# Editing a minibinder against a Paenibacillus pentapeptide repeat protein

The starting design is a helical minibinder of 84 residues that lays its first and third helices against a pentapeptide repeat-containing protein from Paenibacillus.

Target sequence: MILVRTNFSKSELHGAKFTGVRLTDVTLTMTDLRNTMFEDCLFDGVDFKDSDLSGKRLDGQTFIGVKFEKAALTDVSFKGATLHHVSFHPGFTLTKKYYRMIKTICFDGATMDKLTFALLKGMDADLSKVTVI

Starting binder: MSKKKRELVEEIFYELHRKFVEFLEALEDSKRSGSPPFPPAEELEREFRRELREARRVFRKLGLDDLFRRFYRFFARVIRFLRQ

Predicted structure:
Amino acid sequence: MILVRTNFSKSELHGAKFTGVRLTDVTLTMTDLRNTMFEDCLFDGVDFKDSDLSGKRLDGQTFIGVKFEKAALTDVSFKGATLHHVSFHPGFTLTKKYYRMIKTICFDGATMDKLTFALLKGMDADLSKVTVI
Amino acid sequence: MSKKKRELVEEIFYELHRKFVEFLEALEDSKRSGSPPFPPAEELEREFRRELREARRVFRKLGLDDLFRRFYRFFARVIRFLRQ
């Protein structure tokens, strides 16, 4: 299943399940995604700005040109994921609270481009088990 | 800090970060490409540093020197990593 240029912003997605979906240029801004399931998805050009993904397991999934700007990401897992040109722009939030949130994110086994890695390292993320490509 | 002051600071940092990423992308592209991007990374660096100086003046006027130093350290850490 492929979703292209679809706007879900502020949508009620509680209990929704996206399995094996390619999302291209999809907008998911300002959305509570804590009860939305993503399995085996490819996110290409997806915008999660101001969305809540806290506790989400995104293991093994692919993120290309994705924006997590000002997203709530506490305890998110990107284990084994691929992150290429992904933005975690802190916005107003280079505070202790933001650094604490970033430290909760698991990137173990993830693969990243050098720029994504460098920006996350500047945010003091735990990248000890990340492969840079 | 008032809501308006917070919003101004957040907007300034957002624009600084955006300009910084633009500079870094141009820098990385020039390393991989035989054709340097336009505008050149050096020009984008000068633009970023000019915006950084202006932001420093605004933060100082608002009494937010410590916050600006945190932003500056973020940029410095990234540059140091990429220059090795």

Binder Glu10, Phe13, Tyr14, His17 and Phe71 meet a target loop running from His89 to Leu94. Binder Phe20, Leu24, Phe74, Val78, Phe81 and Leu82 cover a target helix spanning Lys114 to Met123, and binder Arg77 hydrogen-bonds to its backbone at Gly122.

All structures and binding outcomes here are computed, and none comes from an experiment. Each candidate is made from, and compared with, the best design so far, called the template. Edited positions always belong to the binder.

## 1. Glu10His/Glu25Arg

With Glu10His/Glu25Arg, predicted binding is essentially unchanged. In helix 1, His10 trades contact with target Phe92 for a hydrogen bond to the Gly91 backbone. Arg25 keeps target Leu115 and adds a hydrogen bond to target His85. Together, the new bonds bring no net gain.

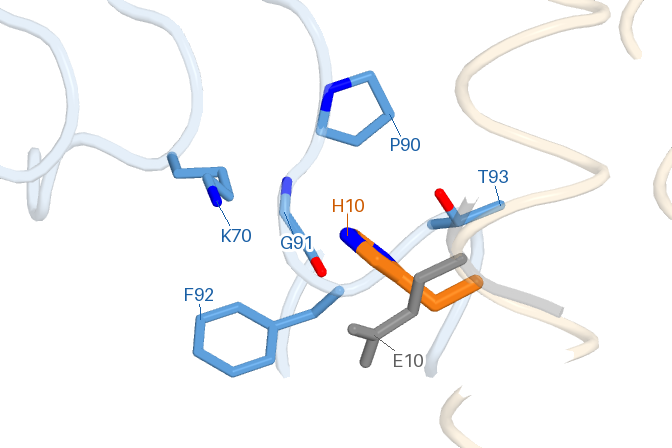
Glu10His is shown with the old side chain in gray, the new one in orange and target residues, including Gly91 and Phe92, in blue. The close-ups each come from a single predicted structure, whose polar contacts are dashed; the description keeps to bonds found in a majority of the models.

## 2. Arg70Met

Arg70Met is predicted to be neutral. The helix 3 arginine only grazes target Leu94, whereas methionine rests against target Thr95, Lys96 and Tyr99. Losses elsewhere may offset this: binder Glu25 leaves target Leu115, and binder Arg77 loses its backbone hydrogen bond.

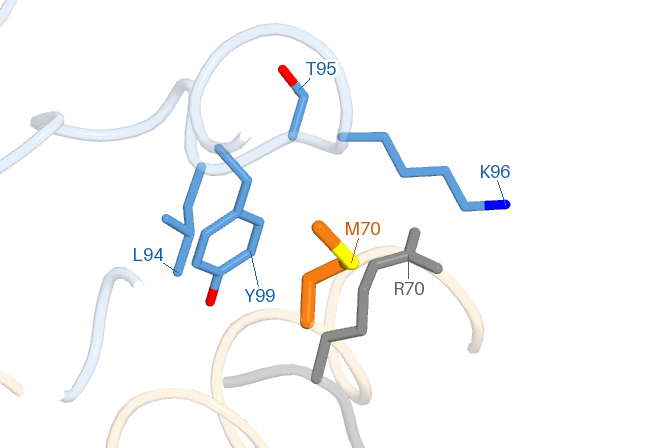
Arg70Met is shown beside target Leu94, Thr95, Lys96 and Tyr99.

## 3. Leu67Asp

Leu67Asp is predicted to boost binding, and this candidate becomes the template. The helix 3 leucine has only marginal contact with target Leu94, and the smaller, charged aspartate has no steady partner on the target. The contacts do not explain the gain.

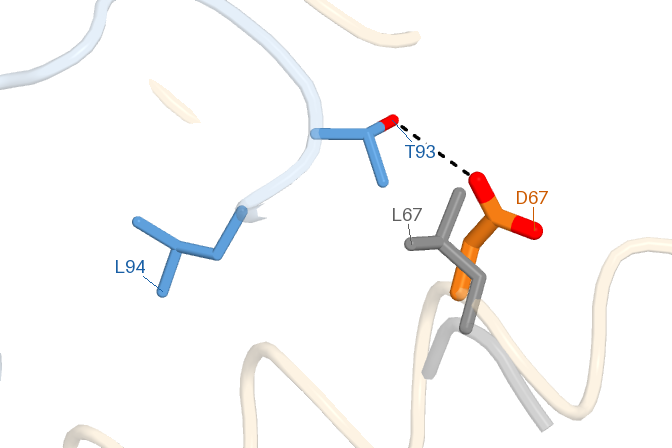
Leu67Asp appears with target Thr93 and Leu94.

## 4. Arg77Met

Arg77Met reduces predicted binding. Arginine lies against target Gly122 and hydrogen-bonds to its backbone, while methionine merely brushes target Lys121 and Gly122. Binder Phe20 also loses target Leu119. Backbone carbonyls near the end of a helix often lack partners, so this site probably favors a hydrogen-bond donor.

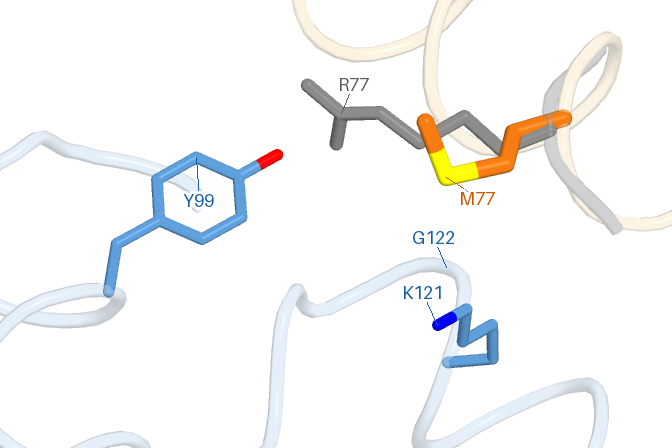
Arg77Met is drawn with target Tyr99, Lys121 and Gly122.

## 5. Arg77Glu

The Arg77Glu candidate is expected to be a weaker binder. Glutamate cannot donate the hydrogen bond to target Gly122 and hardly reaches that residue. Both an uncharged and an acidic replacement fall short, which points to the lost arginine interaction as the shared cause.

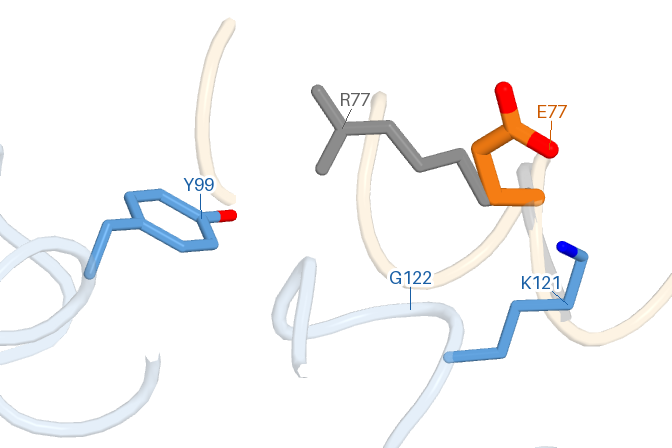
Arg77Glu is shown near target Tyr99, Lys121 and Gly122.

## 6. Phe81Gln

Phe81Gln leaves predicted binding about the same. Near the end of helix 3, glutamine retains the ring's contacts with target Phe117 and Ala118 and adds Lys121. Target Leu119 gains binder Val21 as a neighbor and loses binder Phe20. An aromatic ring seems dispensable at position 81.

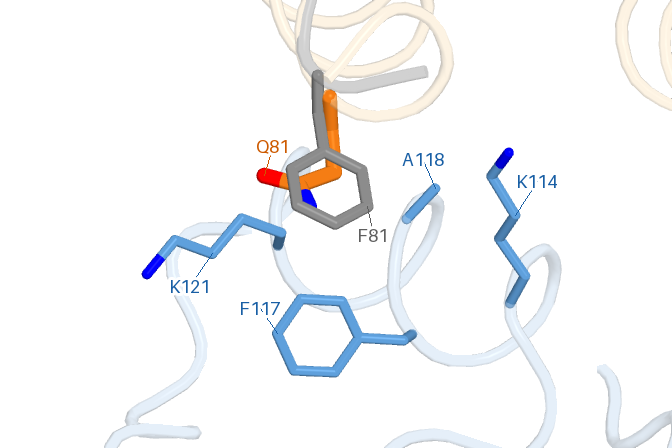
Phe81Gln appears alongside target Lys114, Phe117, Ala118 and Lys121.

## 7. Val9Phe/Phe74Leu

Val9Phe/Phe74Leu is predicted to be strongly deleterious. In the template, Val9 skims target Thr93, while Phe74 bridges target Leu94 in the loop and Gly122 and Met123 in the helix. The candidate cannot be placed reliably, so its contacts are unknown. Added bulk at position 9, the lost ring at 74, or both could be responsible.

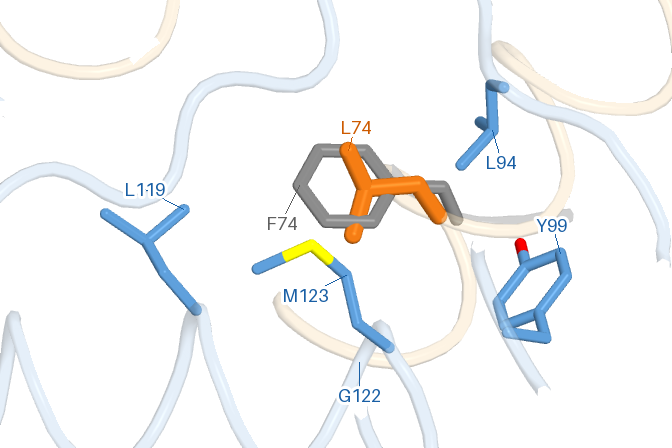
Phe74Leu is shown among target Leu94, Leu119, Gly122 and Met123.

## 8. Phe20Tyr/Phe71Leu

By the model, Phe20Tyr/Phe71Leu is far less likely to bind. Before the edits, Phe20 leans on target Leu119, and Phe71 lightly touches target Phe92 and Leu94. Afterward, no dependable bound arrangement emerges. Burying a tyrosine hydroxyl beside leucine could be costly, but neither edit is isolated here.

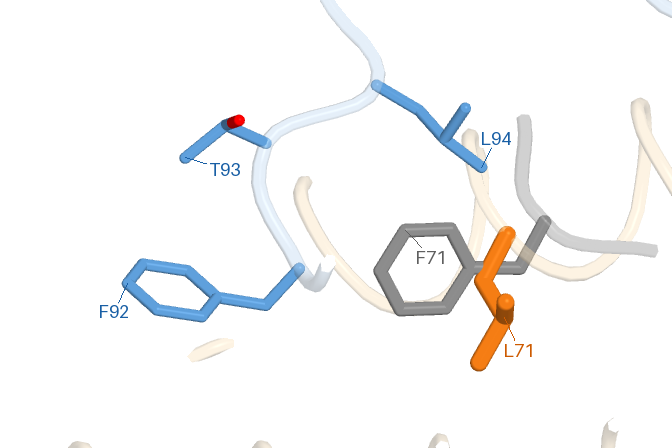
Phe71Leu is drawn with target Phe92, Thr93 and Leu94.

## 9. Arg70Tyr

Predicted binding holds level with Arg70Tyr. In this template, arginine hydrogen-bonds to the backbone of target Leu94. Tyrosine instead lies against target Leu94, Lys96 and Tyr99, and binder Phe74 gains target Leu119. The extra packing may roughly repay the lost bond.

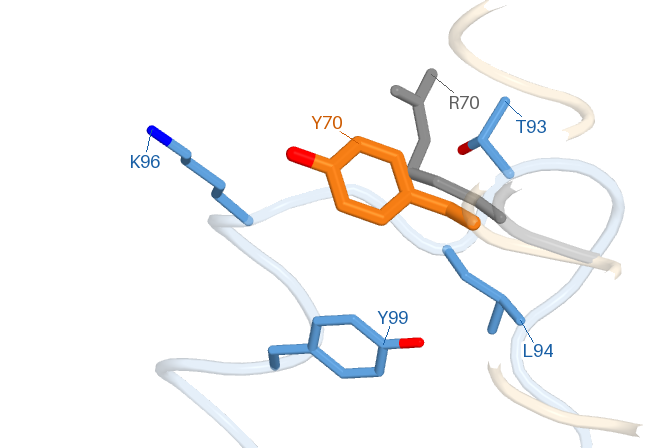
Arg70Tyr appears beside target Leu94, Lys96 and Tyr99.

## 10. Phe13Leu

Phe13Leu is predicted to have little effect. The helix 1 ring covers target His89, Pro90 and Leu94, whereas leucine makes only glancing contact with the loop. Binder Phe74 again picks up target Leu119. Despite its broad footprint, the ring at position 13 appears replaceable.

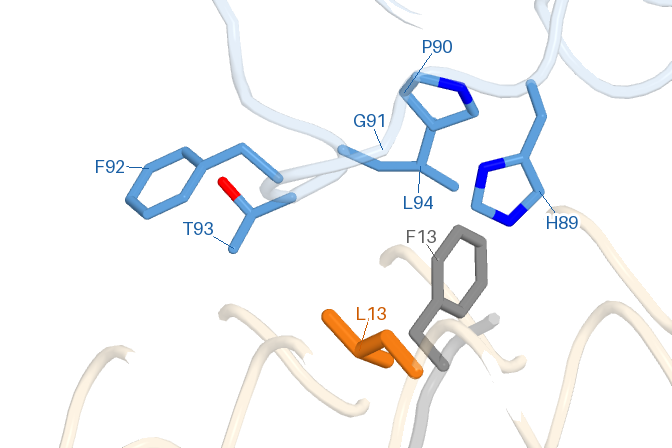
Phe13Leu is shown with the target loop from His89 to Leu94.

## 11. Phe13Trp/Arg70Gln

The Phe13Trp/Arg70Gln candidate is expected to bind about as well as the template. Tryptophan keeps target His89 and Leu94, drops Pro90 and adds a hydrogen bond to His89. Gln70 touches target Thr95 in place of arginine's bond to the Leu94 backbone. The edits may each be neutral or may cancel.

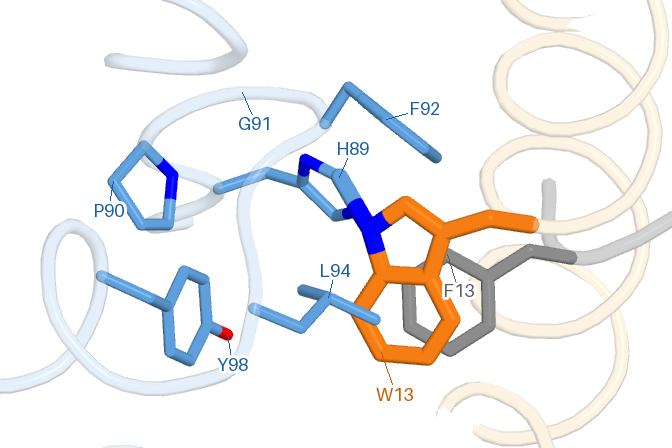
Phe13Trp is drawn near target His89, Pro90 and Leu94.

## 12. Phe74Thr

Phe74Thr is predicted to diminish binding. Threonine stays against target Gly122 and hydrogen-bonds to target Tyr99, but gives up Leu94 and Met123. Binder Arg77 also loses its bond to target Gly122. The new polar contact apparently cannot replace the ring's nonpolar coverage.

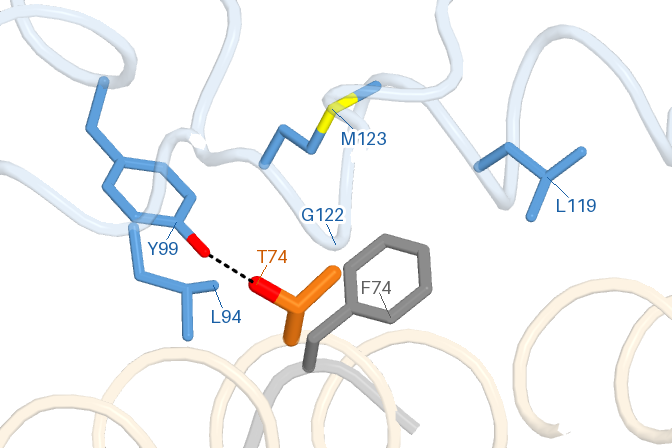
Phe74Thr appears among target Leu94, Tyr99, Gly122 and Met123.

## 13. Phe74Ala

With Phe74Ala, predicted binding is greatly reduced, and the model finds no trustworthy placement for the binder. A methyl group is presumably too small to span target Leu94, Gly122 and Met123 as phenylalanine does. This single edit suggests that Phe74 anchors the interface.

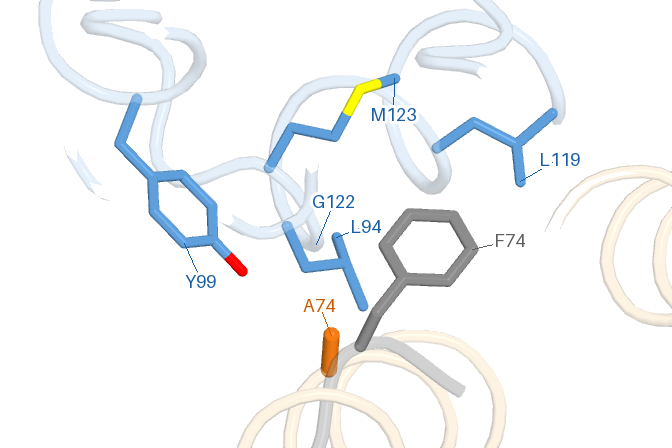
Phe74Ala is shown with target Leu94, Leu119, Gly122 and Met123.

## 14. Phe20Ile

Phe20Ile is expected to give a much weaker binder. The original helix 1 ring contacts target Leu119, but with isoleucine the complex is too uncertain to assign contacts. Hydrophobicity alone seems insufficient. The flat ring may fit the target, or support the binder's own helices, better than a branched side chain.

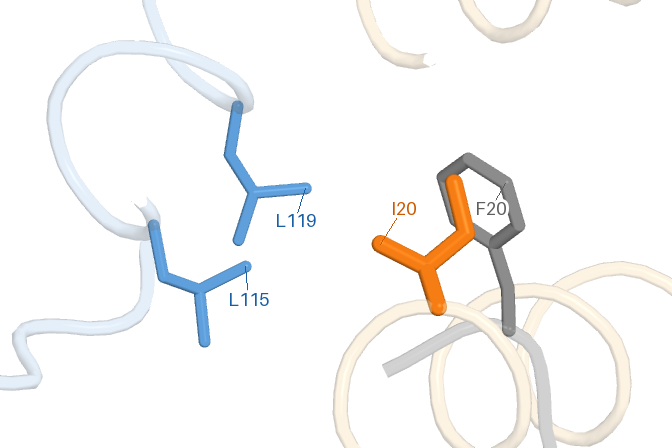
Phe20Ile is drawn beside target Leu115 and Leu119.

## 15. Phe74Met

Phe74Met is predicted to be deleterious. Methionine preserves contact with target Gly122 and Met123 but loses Leu94, although binder Phe71 gains target Phe92. Threonine also loses Leu94, so reaching both the target's loop and its helix may be what makes phenylalanine suitable.

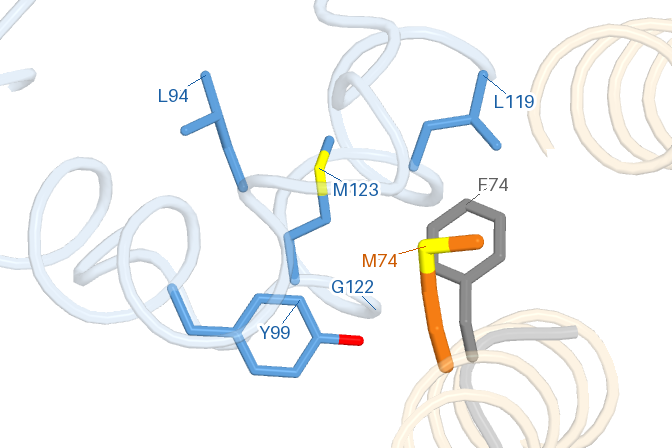
Phe74Met appears with target Leu94, Leu119, Gly122 and Met123.

## 16. Glu28Ile

Glu28Ile greatly improves predicted binding and joins Leu67Asp in the template. The helix 1 glutamate scarcely reaches target Lys114, whereas isoleucine settles against both Lys114 and Leu115. Nonpolar contact with the leucine and the lysine's carbon chain probably outweighs a loose charge attraction.

Contacts at the loop shift too. Binder Glu10 hydrogen-bonds to the backbone of target Phe92, and binder Leu64 and Asp67 also meet that residue, while binder Phe13 releases target Pro90 and Leu94.

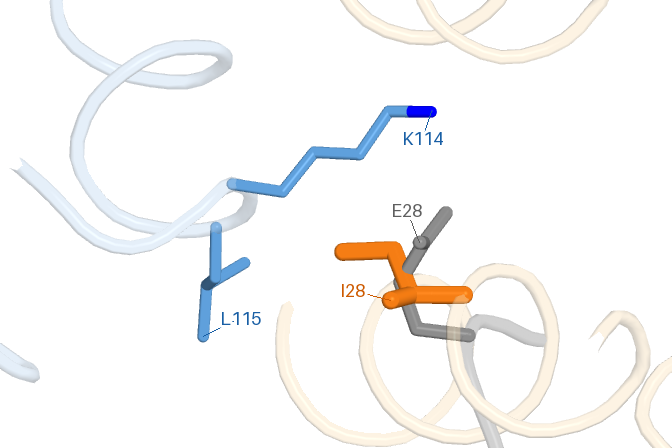
Glu28Ile is shown next to target Lys114 and Leu115.

## 17. Glu10Ser/Phe71Met

Glu10Ser/Phe71Met is predicted to be beneficial, and both edits enter the template. Serine hydrogen-bonds to the backbone of target Gly91, replacing glutamate's bond and contact with Phe92. Met71 only grazes target Leu94, where phenylalanine touches both Phe92 and Leu94.

Binder Phe13 gains target Pro90 and Thr93, and binder Phe59 in helix 2 also reaches Thr93. Binder Leu64 and Asp67 leave target Phe92, and binder Val78 leaves target Leu119. Smaller side chains may let the loop settle better, but neither edit can be credited alone.

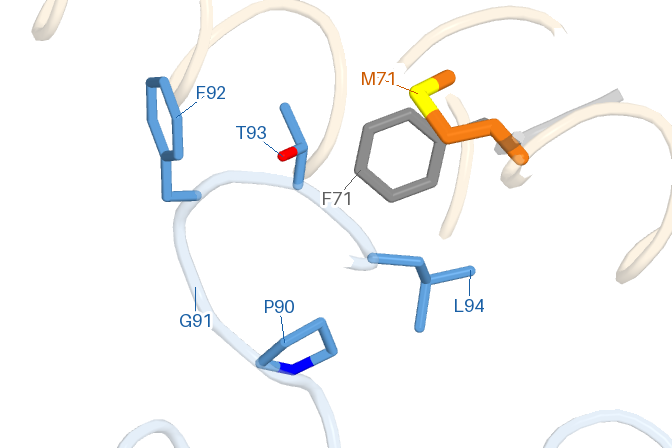
Phe71Met is drawn with the target loop from Pro90 to Leu94.

## 18. Arg70Met

On the updated template, Arg70Met leaves predicted binding essentially unchanged. Arginine bonds to the backbone of target Leu94 and touches Thr95 and Lys96, while methionine contacts only target Tyr99. Binder Asp67 also loses its hydrogen bond and contact with target Thr93. These polar interactions appear to offer little net advantage.

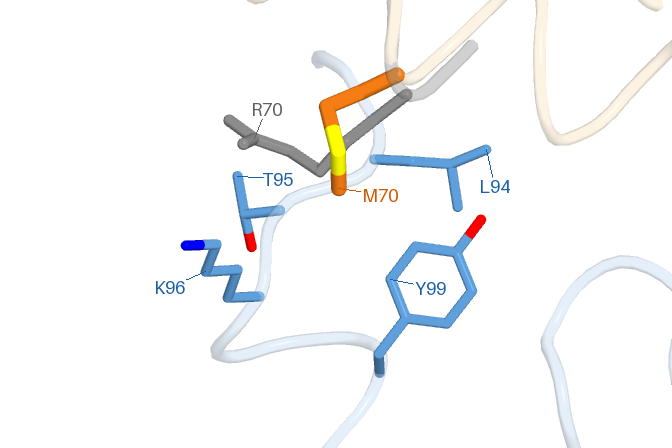
Arg70Met appears near target Leu94, Thr95, Lys96 and Tyr99.

## 19. Phe81Met/Leu82Trp

Phe81Met/Leu82Trp is predicted to diminish binding sharply. Met81 keeps target Ala118 and Lys121 but loses Phe117. Trp82 retains leucine's partners, target Lys114 and Ala118, and binder Val21 gains target Leu115. These modest changes do not readily explain so large a drop. Since position 81 tolerates glutamine in an earlier template, tryptophan's bulk is a plausible but unproven cause.

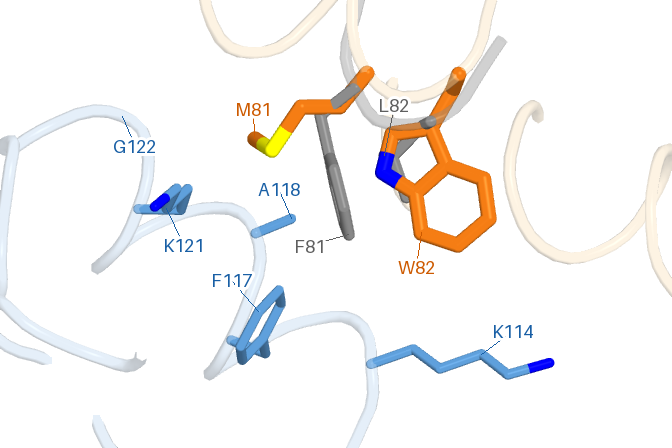
Phe81Met/Leu82Trp is shown with target Lys114, Phe117, Ala118 and Lys121.

## The final design

The best design is candidate 17, which carries Glu10Ser/Glu28Ile/Leu67Asp/Phe71Met. It is expected to be a much stronger binder than the starting design, and its interface is modelled with confidence.

Final binder: MSKKKRELVSEIFYELHRKFVEFLEALIDSKRSGSPPFPPAEELEREFRRELREARRVFRKLGLDDDFRRMYRFFARVIRFLRQ

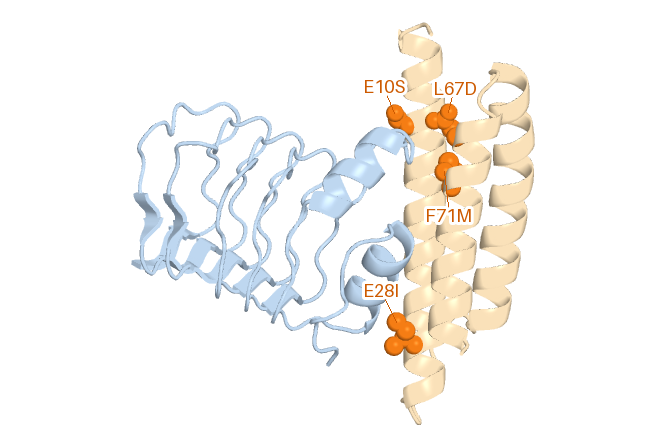
The final complex shows the target in pale blue, the binder in pale orange and side chains that differ from the start as orange spheres.

## What this target wants from a binder

Along the target helix, the predictions favor well-fitted nonpolar side chains: binder Phe20 against target Leu119, binder Ile28 against target Lys114 and Leu115, and binder Phe74 reaching from target Gly122 and Met123 across to Leu94. They also favor arginine at binder position 77, donating a hydrogen bond to the target's Gly122 backbone.

Near the target loop, they favor binder Asp67 over leucine, and binder Ser10 and Met71 as a pair. Binder positions 13 and 70 accept several side chains, and position 81 accepts glutamine, all without predicted gain.

The predictions argue against shrinking binder Phe74, placing isoleucine at position 20, removing the donor at 77, or combining Met81 with Trp82. An added hydrogen bond or contact does not by itself signal better predicted binding.